Nanobody design review: the NAC-A/B domain of Thermoplasma acidophilum

Target, the NAC-A/B domain of the nascent polypeptide-associated complex protein: RMNSREMRRLMAQMGIKSTEMDDVTKVIFKGKTKDYVIDNAQVTMIEAQGVKTFQVVGTMREVPKEPEE

Starting binder, a 124-residue nanobody: QVQLVESGGSLVQPGGSLRLSCAASGRVGFIIIMGWFRQAPGKEREFVAAIIWSTGTTNYADSAKGRFTLSRDNTKNTVYLQMNSLKPDDTAVYYCAALMNQVRGGRIYPEDYWGQGTQVTVSS

A model of the two together, with the target as the first chain:
């Protein structure tokens, strides 16, 4: 791999911040008909131009939707 | 393995136009940024234009603003650089570059990739 000094500079210039969210251990997607759970998830947040996006890696399981109040 | 392959570099007269393209192939991960740098003889490699993949937002170096337009095709992992009103000062090797998150063994690794370059020459 080449040195990414130019790429790090570009990220800073464009206001891109990449954060590993090490304190996140579980991700839950609350769906309309069911929920999805990723235990022991690895999560990276990429913030650009005030927009946050997330990459989530792990094994997903489906769970029944809890009744809403 | 990821390969970035540039094409479109040529010899053109001042005031002319060129369109560069760059396709990412292989085990392309999650693209964060993709764009173009250039290096003229005796100079450091400098930023030209890049797009943030998640938002589609483009950013241009001052030397490129108003003359160059960066676009992409998400389905082909490809970026295009339309260069208009070319000047001799635009003569350089143009490099495609990308920053991607790769997943290996359940972990996320940010890695950058660079093409081999395509020559653009603006001369009479």
């Amino acid at each position: 791999r080449m040195n990414s000094r130019e790429m790090r500079r570009l990220m800073a210039q464009m206001g891109i911040k990449s954060t590993e969210m090490d304190d996140v251990t579980k991700v839950i997607f609350k769906g309309k008909t069911k929920d999805y759970v990723i235990d022991n998830a690895q999560v990276t947040m990429i913030e650009a131009q005030g927009v946050k996006t997330f990459q989530v890696v792990g094994t997903m399981r489906e769970v029944p939707k809890e009744p809403e109040e | 393995q990821v390969q970035l392959v540039e094409s479109g570099g040529s010899l053109v007269q001042p005031g002319g136009s060129l369109r560069l393209s760059c396709a990412a192939s292989g085990r392309v991960g999650f693209i964060i940024i993709m764009g173009w740098f250039r290096q003229a003889p005796g100079k450091e490699r400098e930023f030209v234009a890049a797009i943030i993949w998640s938002t589609g937002t483009t950013n241009y170096a001052d030397s490129a603003k108003g003359r160059f337009t960066l676009s992409r095709d998400n389905t082909k992992n490809t970026v295009y650089l339309q260069m208009n009103s070319l000047k001799p000062d635009d003569t350089a090797v143009y490099y495609c570059a990308a920053l991607m998150n790769q997943v290996r063994g359940g972990r996320i690794y940010p890695e950058d990739y660079w093409g081999q370059g395509t020559q653009v020459t603006v001369s009479s």

The target site joined a helix carrying Met7, Leu10, Met11 and Met14 to a strand surface carrying Ile46, Thr53, Gln55 and Val57, with Ile16 in a loop after the helix. In the starting design, binder Ile33, Phe37, Phe47, Ala50 and Leu99 lay against the helix, while much of CDR3 reached over the strands. Binder Arg45 and Glu111 formed salt bridges with target Glu6 and Arg1, respectively.

Each binding verdict rested on a predicted interface, so structures and outcomes alike were computed rather than measured. Numbering is sequential along each chain and follows no antibody scheme. Each variant was made by mutating the best binder so far, called the incumbent, and its mutations were carried forward only if it did better.

1. Threonine in place of Ile33 and serine in place of Asp112: no real change in predicted binding. The binder shifted, and Thr33 met target Met14 and Ile16, where isoleucine had met Leu10, Met11 and Ile16. Ser112 only grazed the target, and the Arg45 salt bridge opened. New contacts from binder Phe37 and Phe47 to target Met14 may have offset the losses.

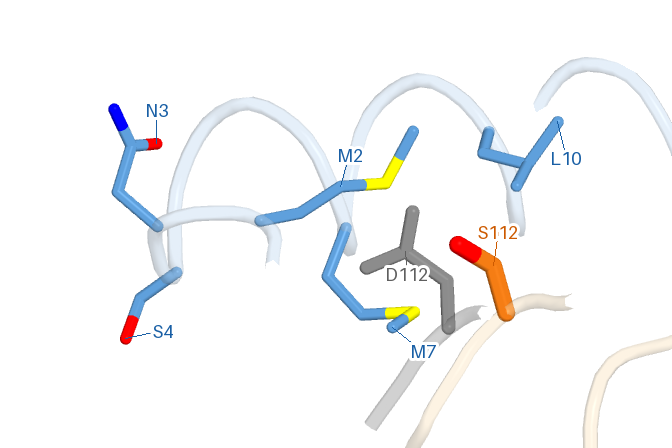
Serine in place of Asp112 near target Met2, Ser4 and Met7, with the old side chain gray, the new one orange and target residues blue. Throughout, dashed lines are the polar contacts of just the one model drawn; the text counts only contacts that most of the models share.

2. With phenylalanine in place of Leu99 and arginine in place of Asp112, predicted affinity fell far below the incumbent's. Leu99 had rested on target Met7 and Met11, and Asp112 on target Ser4 and Met7. The variant could not be placed reliably, so crowding of the helix by the larger side chains was only a possible explanation.

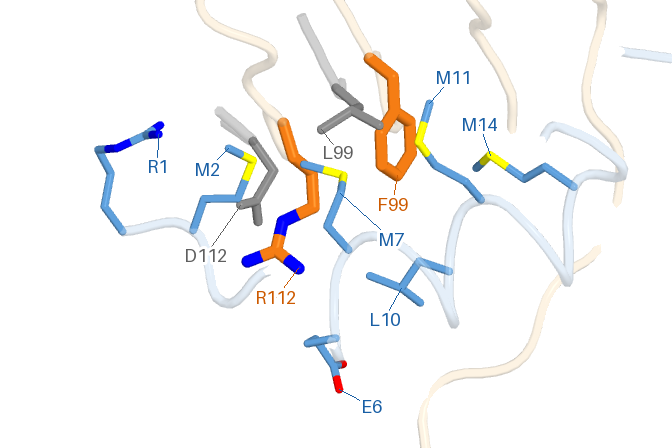
Phenylalanine in place of Leu99 and arginine in place of Asp112, with target Met7, Leu10 and Met11.

3. The predicted effect of glutamate in place of Thr55, aspartate in place of Asn101 and tyrosine in place of Glu111 was to reduce binding greatly. The original residues had, respectively, touched target Val51, hydrogen-bonded to Gln55 and paired with Arg1. No dependable complex emerged. Removing a salt bridge while adding charges beside uncharged partners plausibly contributed.

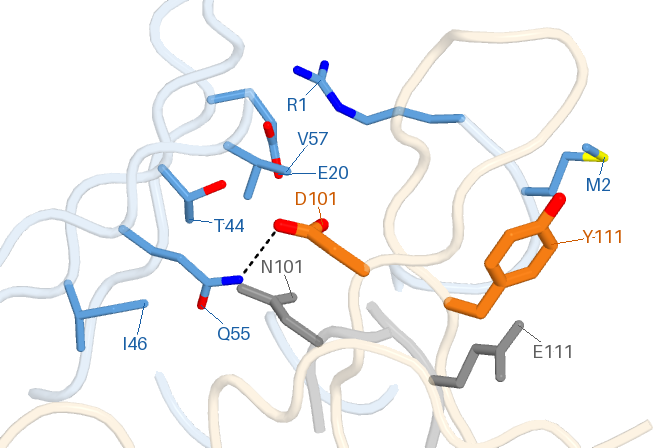
Aspartate in place of Asn101 and tyrosine in place of Glu111, with target Arg1, Ile46 and Gln55.

4. Threonine in place of Gly106 and proline in place of Tyr113: a much worse predicted binder. Gly106 had only brushed target Gln42 and Val57, and Tyr113 target Arg1, so those contacts explained little, and the variant's placement was uncertain. Proline may have distorted the backbone at the base of CDR3.

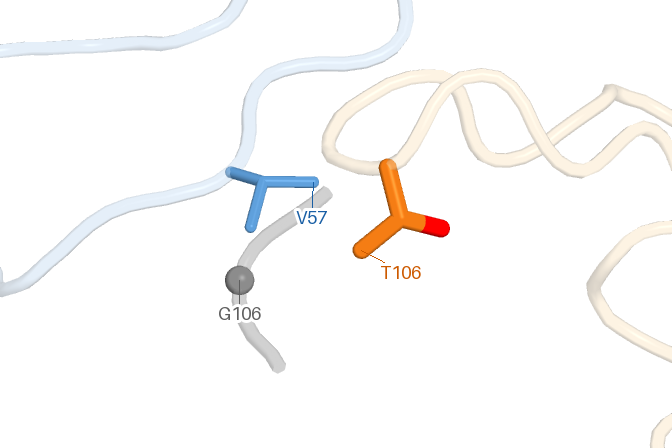
Threonine in place of Gly106 near target Val57, with the variant laid onto the incumbent's pose.

5. With proline in place of Ser54 and asparagine in place of Asp112, modelled affinity decreased relative to the incumbent. Pro54 kept the contact with target Thr53. Asn112 stayed on target Met7 and exchanged Ser4 for Met2, hydrogen-bonding to its backbone. These contacts did not account for the decline, though proline could have strained CDR2.

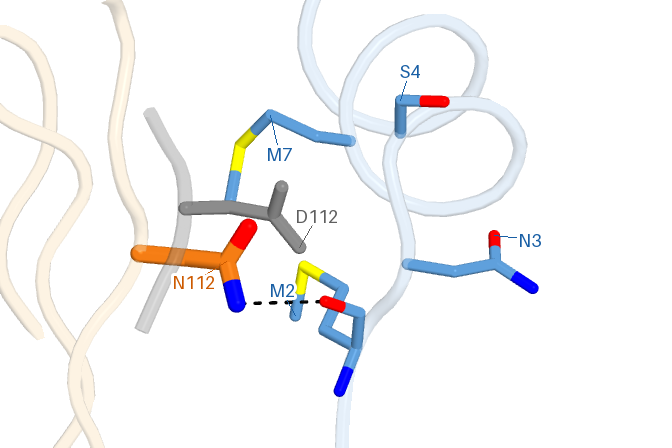
Asparagine in place of Asp112, with target Met2, Ser4 and Met7.

6. What leucine in place of Ile33 and arginine in place of Asp112 did to predicted binding was reduce it. Leu33 held target Leu10 and Ile16 but lost Met11, while Arg112 kept aspartate's neighbours. Binder Arg45 and Trp114 both lost target Glu6, and Ser54 left target Thr53. A long, positive side chain at 112 may have disturbed the fit near the start of the helix.

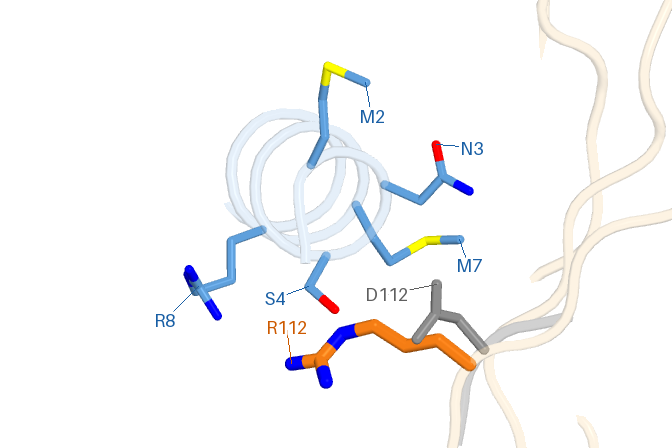
Arginine in place of Asp112, with target Ser4, Met7 and Arg8.

7. Leucine in place of both Asn101 and Pro110: essentially unchanged binding in the prediction. Leu101 gave up the hydrogen bond to target Gln55 but lay against it and Ile46. Position 110, previously without a stable partner, made a backbone hydrogen bond to target Asn3. Binder Ser54 lost target Thr53, and gains and losses appeared to cancel.

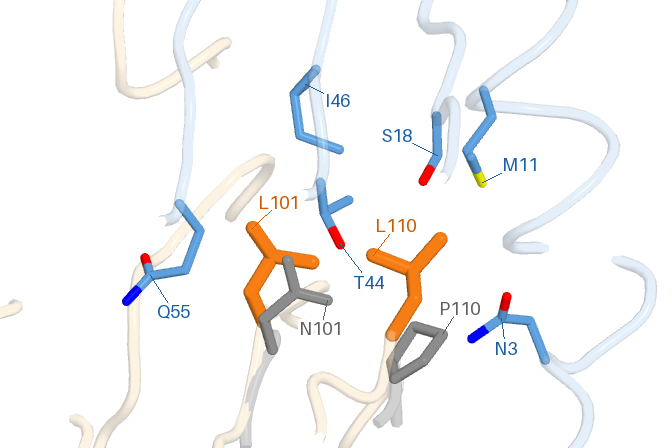
Leucine in place of Asn101 and Pro110, with target Asn3, Ile46 and Gln55.

8. With lysine in place of Ala50 and phenylalanine in place of Gly106, computed affinity dropped steeply. Ala50 had sat against target Leu10 and Met14, whereas Gly106 had made little contact. No trustworthy arrangement was found. Forcing a long, charged lysine into that nonpolar patch seemed the likelier cause, although neither mutation was tested alone.

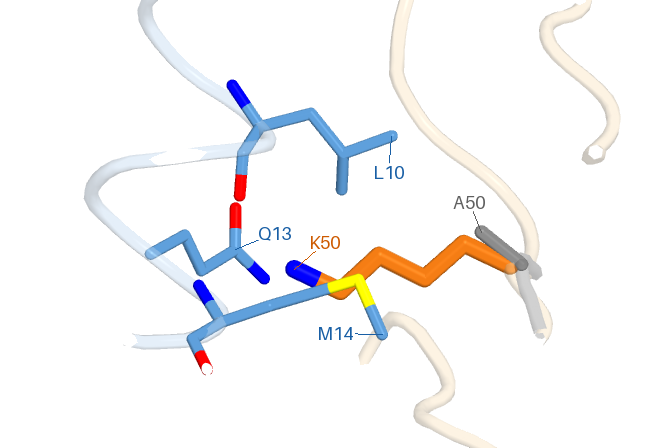
Lysine in place of Ala50 near target Leu10, Gln13 and Met14, with the variant laid onto the incumbent's pose.

9. Alanine in place of Gly106 and phenylalanine in place of Tyr113 did essentially nothing to predicted binding. Ala106 skimmed target Gln42 and Val57 as glycine had, Phe113 lost a faint contact with target Arg1, and Ser54 slipped off target Thr53. Both mutated positions seemed peripheral enough to tolerate conservative changes, and the starting design remained the incumbent.

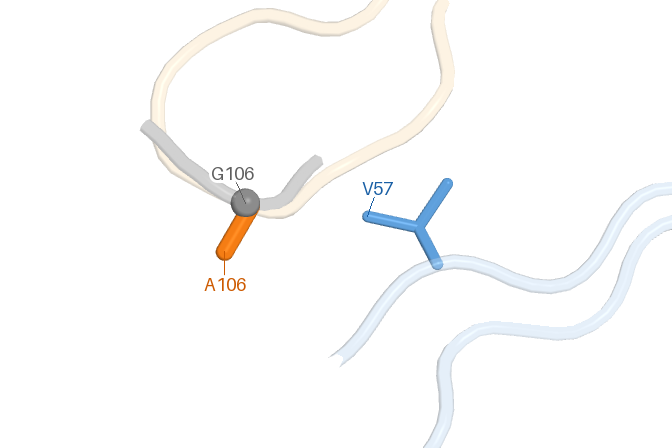
Alanine in place of Gly106, with target Val57.

10. Isoleucine in place of Ser54, tryptophan in place of Gly106 and glycine in place of Asp112: a better predicted binder, and the new incumbent. Ile54 stayed on target Thr53, Trp106 reached target Gly58, and Gly112 formed a backbone-to-backbone hydrogen bond with target Met2. Removing the side chain may have let the chains approach, though no mutation could be credited alone. Binder Asn59 also bonded to the backbone of target Gln13, while the Arg45 salt bridge was lost.

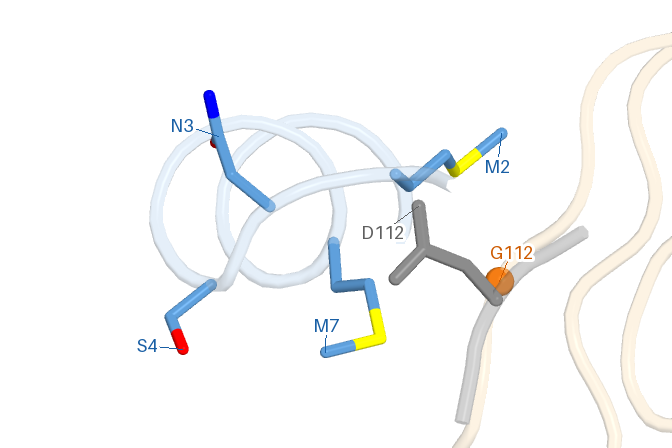
Glycine in place of Asp112, with target Met2, Ser4 and Met7.

11. With proline in place of Thr55, leucine in place of Asn101 and threonine in place of Val103, expected affinity fell far below the incumbent's. The binder shifted. Position 55 lost its light touch on target Ala48, position 103 left target Val57, and Leu101 lay against target Gln55 without the hydrogen bond. Since Leu101 had been tolerated in variant 7, suspicion fell on a stiffened CDR2 or the more polar residue at 103.

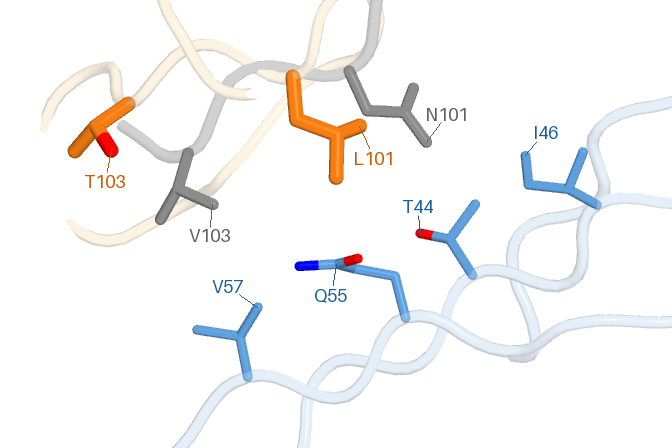
Leucine in place of Asn101 and threonine in place of Val103, with target Ile46, Gln55 and Val57.

12. The predicted effect of leucine in place of both Ile33 and Asn101 was to improve binding, and both were kept. Leu33 retained target Leu10, Met14 and Ile16. Leu101 traded the hydrogen bond to target Gln55 for packing across Thr44, Ile46 and Gln55, which probably suited this partly nonpolar surface. Binder Phe30 also gained target Thr53. Both mutations had appeared earlier in variants that did not improve, so their value seemed to depend on the accompanying residues.

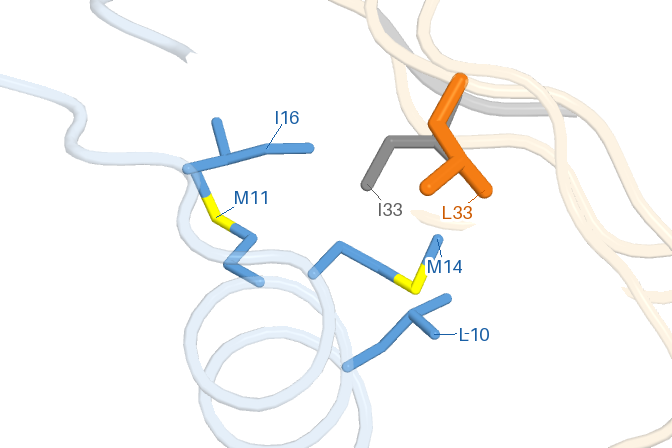
Leucine in place of Ile33, with target Leu10, Met14 and Ile16.

13. Aspartate in place of Ile52 and tyrosine in place of Arg107: a worse binder by prediction. Ile52 had nestled against target Met14, Ile16 and Ala48, which aspartate scarcely reached, and binder Phe30 and Ile54 both lost target Thr53. Position 107 stayed at the edge of target Gln42. A short, charged residue on a hydrophobic patch was the more likely liability.

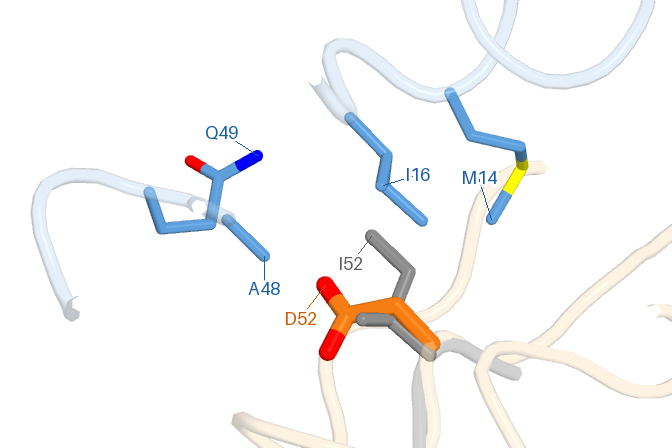
Aspartate in place of Ile52, with target Met14, Ile16 and Ala48.

14. With threonine in place of Phe30 and leucine in place of Pro110, predicted affinity increased, and this variant became the incumbent. Position 30 exchanged packing on target Thr53 for a hydrogen bond to Gln55, perhaps supplying the polar partner that binder Asn101 had once provided. Leu110 kept proline's contact with target Met7 and extended to Met11, a good chemical match for leucine. Binder Asn59 regained its bond to target Gln13, lost in variant 12.

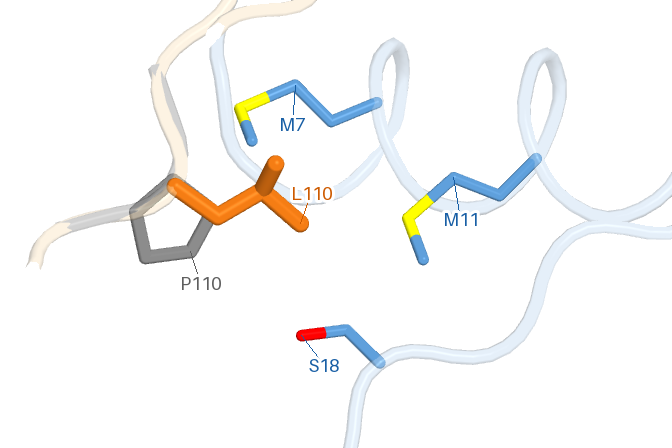
Leucine in place of Pro110, with target Met7, Met11 and Ser18.

15. What glutamine in place of Thr57 and valine in place of Gly112 did to modelled binding was reduce it sharply. Gln57 still lay on target Gln49. Val112 touched target Met2 and Met7 but lost the backbone hydrogen bond, and the salt bridge from binder Glu111 to target Arg1 also broke. A branched side chain probably held the target's N-terminus away from the binder backbone.

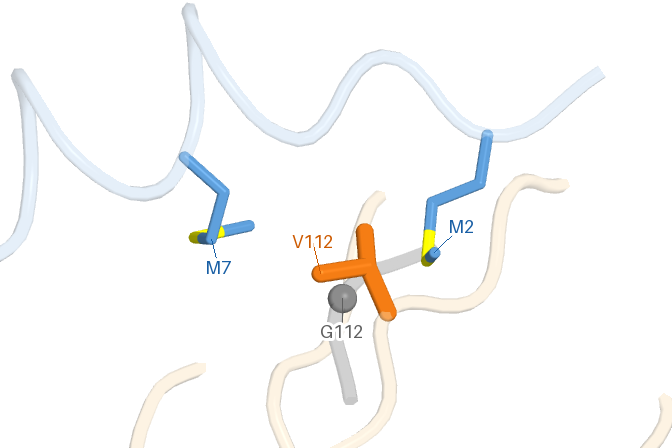
Valine in place of Gly112, with target Met2 and Met7.

16. Phenylalanine in place of both Leu110 and Tyr113: a far worse predicted binder. Phe110 kept target Met11 but left Met7 for Ser18 and Ile46, and position 113 loosened its hold on target Arg1. Binder Phe47, Ile52 and Asn59 lost contacts with target Leu10, Ile16 and Gln13, respectively. The ring at 110 may have wedged between helix and strands and unsettled the wider fit.

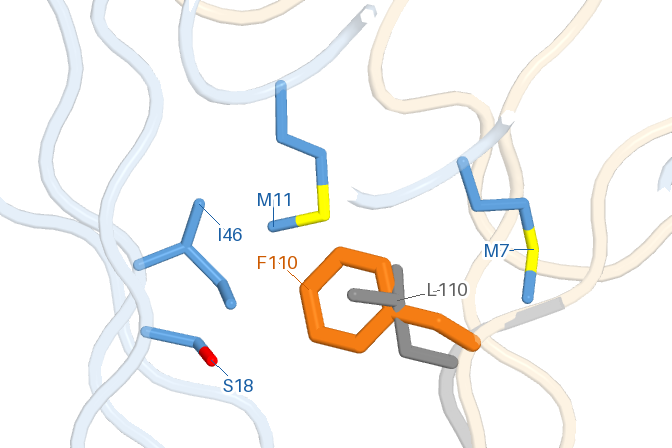
Phenylalanine in place of Leu110, with target Met7, Met11, Ser18 and Ile46.

17. With leucine in place of Thr57, glutamine in place of Asn59 and threonine in place of Leu101, computed affinity decreased. Leu57 kept target Gln49. Gln59 stayed on target Met14 but lost the bond to the Gln13 backbone, perhaps through its extra length. Thr101 hydrogen-bonded to target Gln55 but gave up Ile46, and the new bond apparently did not repay these losses.

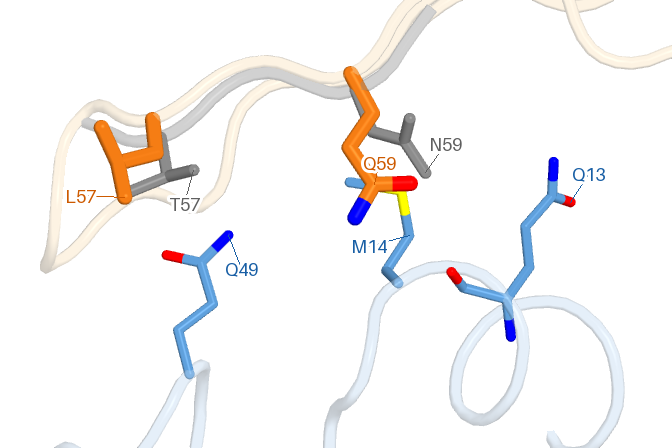
Leucine in place of Thr57 and glutamine in place of Asn59, with target Gln13, Met14 and Gln49.

18. The predicted effect of leucine in place of Ile32 and isoleucine in place of Leu101 was to reduce binding. Leu32 kept target Ile46 but lost Ile16. Ile101 had the same partners as leucine, yet binder Thr30 lost its hydrogen bond to target Gln55. Both mutations preserved size and hydrophobicity, which suggested that the position of the branch mattered.

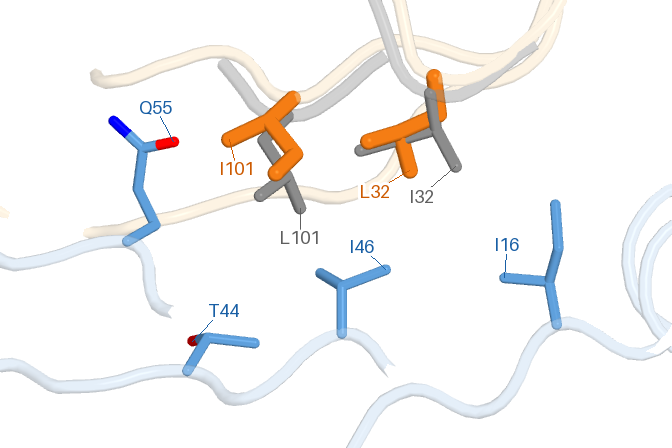
Leucine in place of Ile32 and isoleucine in place of Leu101, with target Ile16, Ile46 and Gln55.

19. Isoleucine in place of Leu33 and phenylalanine in place of Leu110: a much worse binder in the prediction. Position 33 kept target Leu10, Met14 and Ile16. Phe110 again left target Met7 for Ser18 and Ile46, and binder Phe47 again lost target Leu10. The resemblance to variant 16 pointed to the shared phenylalanine, although it was never tried alone.

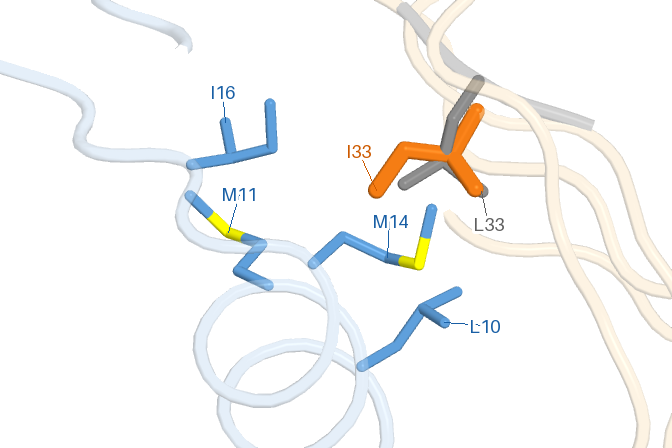
Isoleucine in place of Leu33, with target Leu10, Met14 and Ile16.

The best design overall was variant 14: QVQLVESGGSLVQPGGSLRLSCAASGRVGTIILMGWFRQAPGKEREFVAAIIWITGTTNYADSAKGRFTLSRDNTKNTVYLQMNSLKPDDTAVYYCAALMLQVRGWRIYLEGYWGQGTQVTVSS

It carried Thr30, Leu33, Ile54, Leu101, Trp106, Leu110 and Gly112, accumulated from variants 10, 12 and 14. Its interface was modelled with confidence, and it was predicted to bind far better than the starting design.

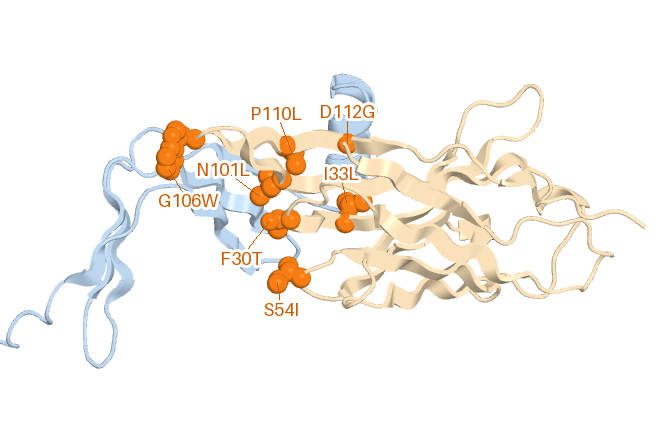
The whole final complex, with the target pale blue, the binder pale orange and side chains that differ from the start as orange spheres.

The predictions favored closely fitted hydrophobic coverage of the target helix and Ile16. Binder Leu33, Leu99, Leu110 and Ile52 supplied aliphatic side chains, supported by Phe37, Phe47 and a small Ala50. On the strands, the preferred design set Ile32 and Leu101 against target Ile46, Ile54 against target Thr53, and Val103, Trp106 and Ile108 around target Val57.

Around that packing, the predictions favored short polar side chains: Thr30 for target Gln55 and Asn59 for the backbone of target Gln13. At the target's N-terminus they favored an acidic Glu111 facing Arg1, and glycine at 112 for the backbone bond to Met2. The salt bridge from binder Arg45 appeared dispensable.

The predictions argued against charge at binder positions 50 and 52, phenylalanine at 99 or 110, arginine or valine at 112, and proline at 54, 55 or 113. Variants with threonine at 103, glutamine at 59 or altered branching at 32 and 101 also fared worse. Every variant combined mutations, so these preferences remained inferences, best supported where the same structural change recurred, as with phenylalanine at 110.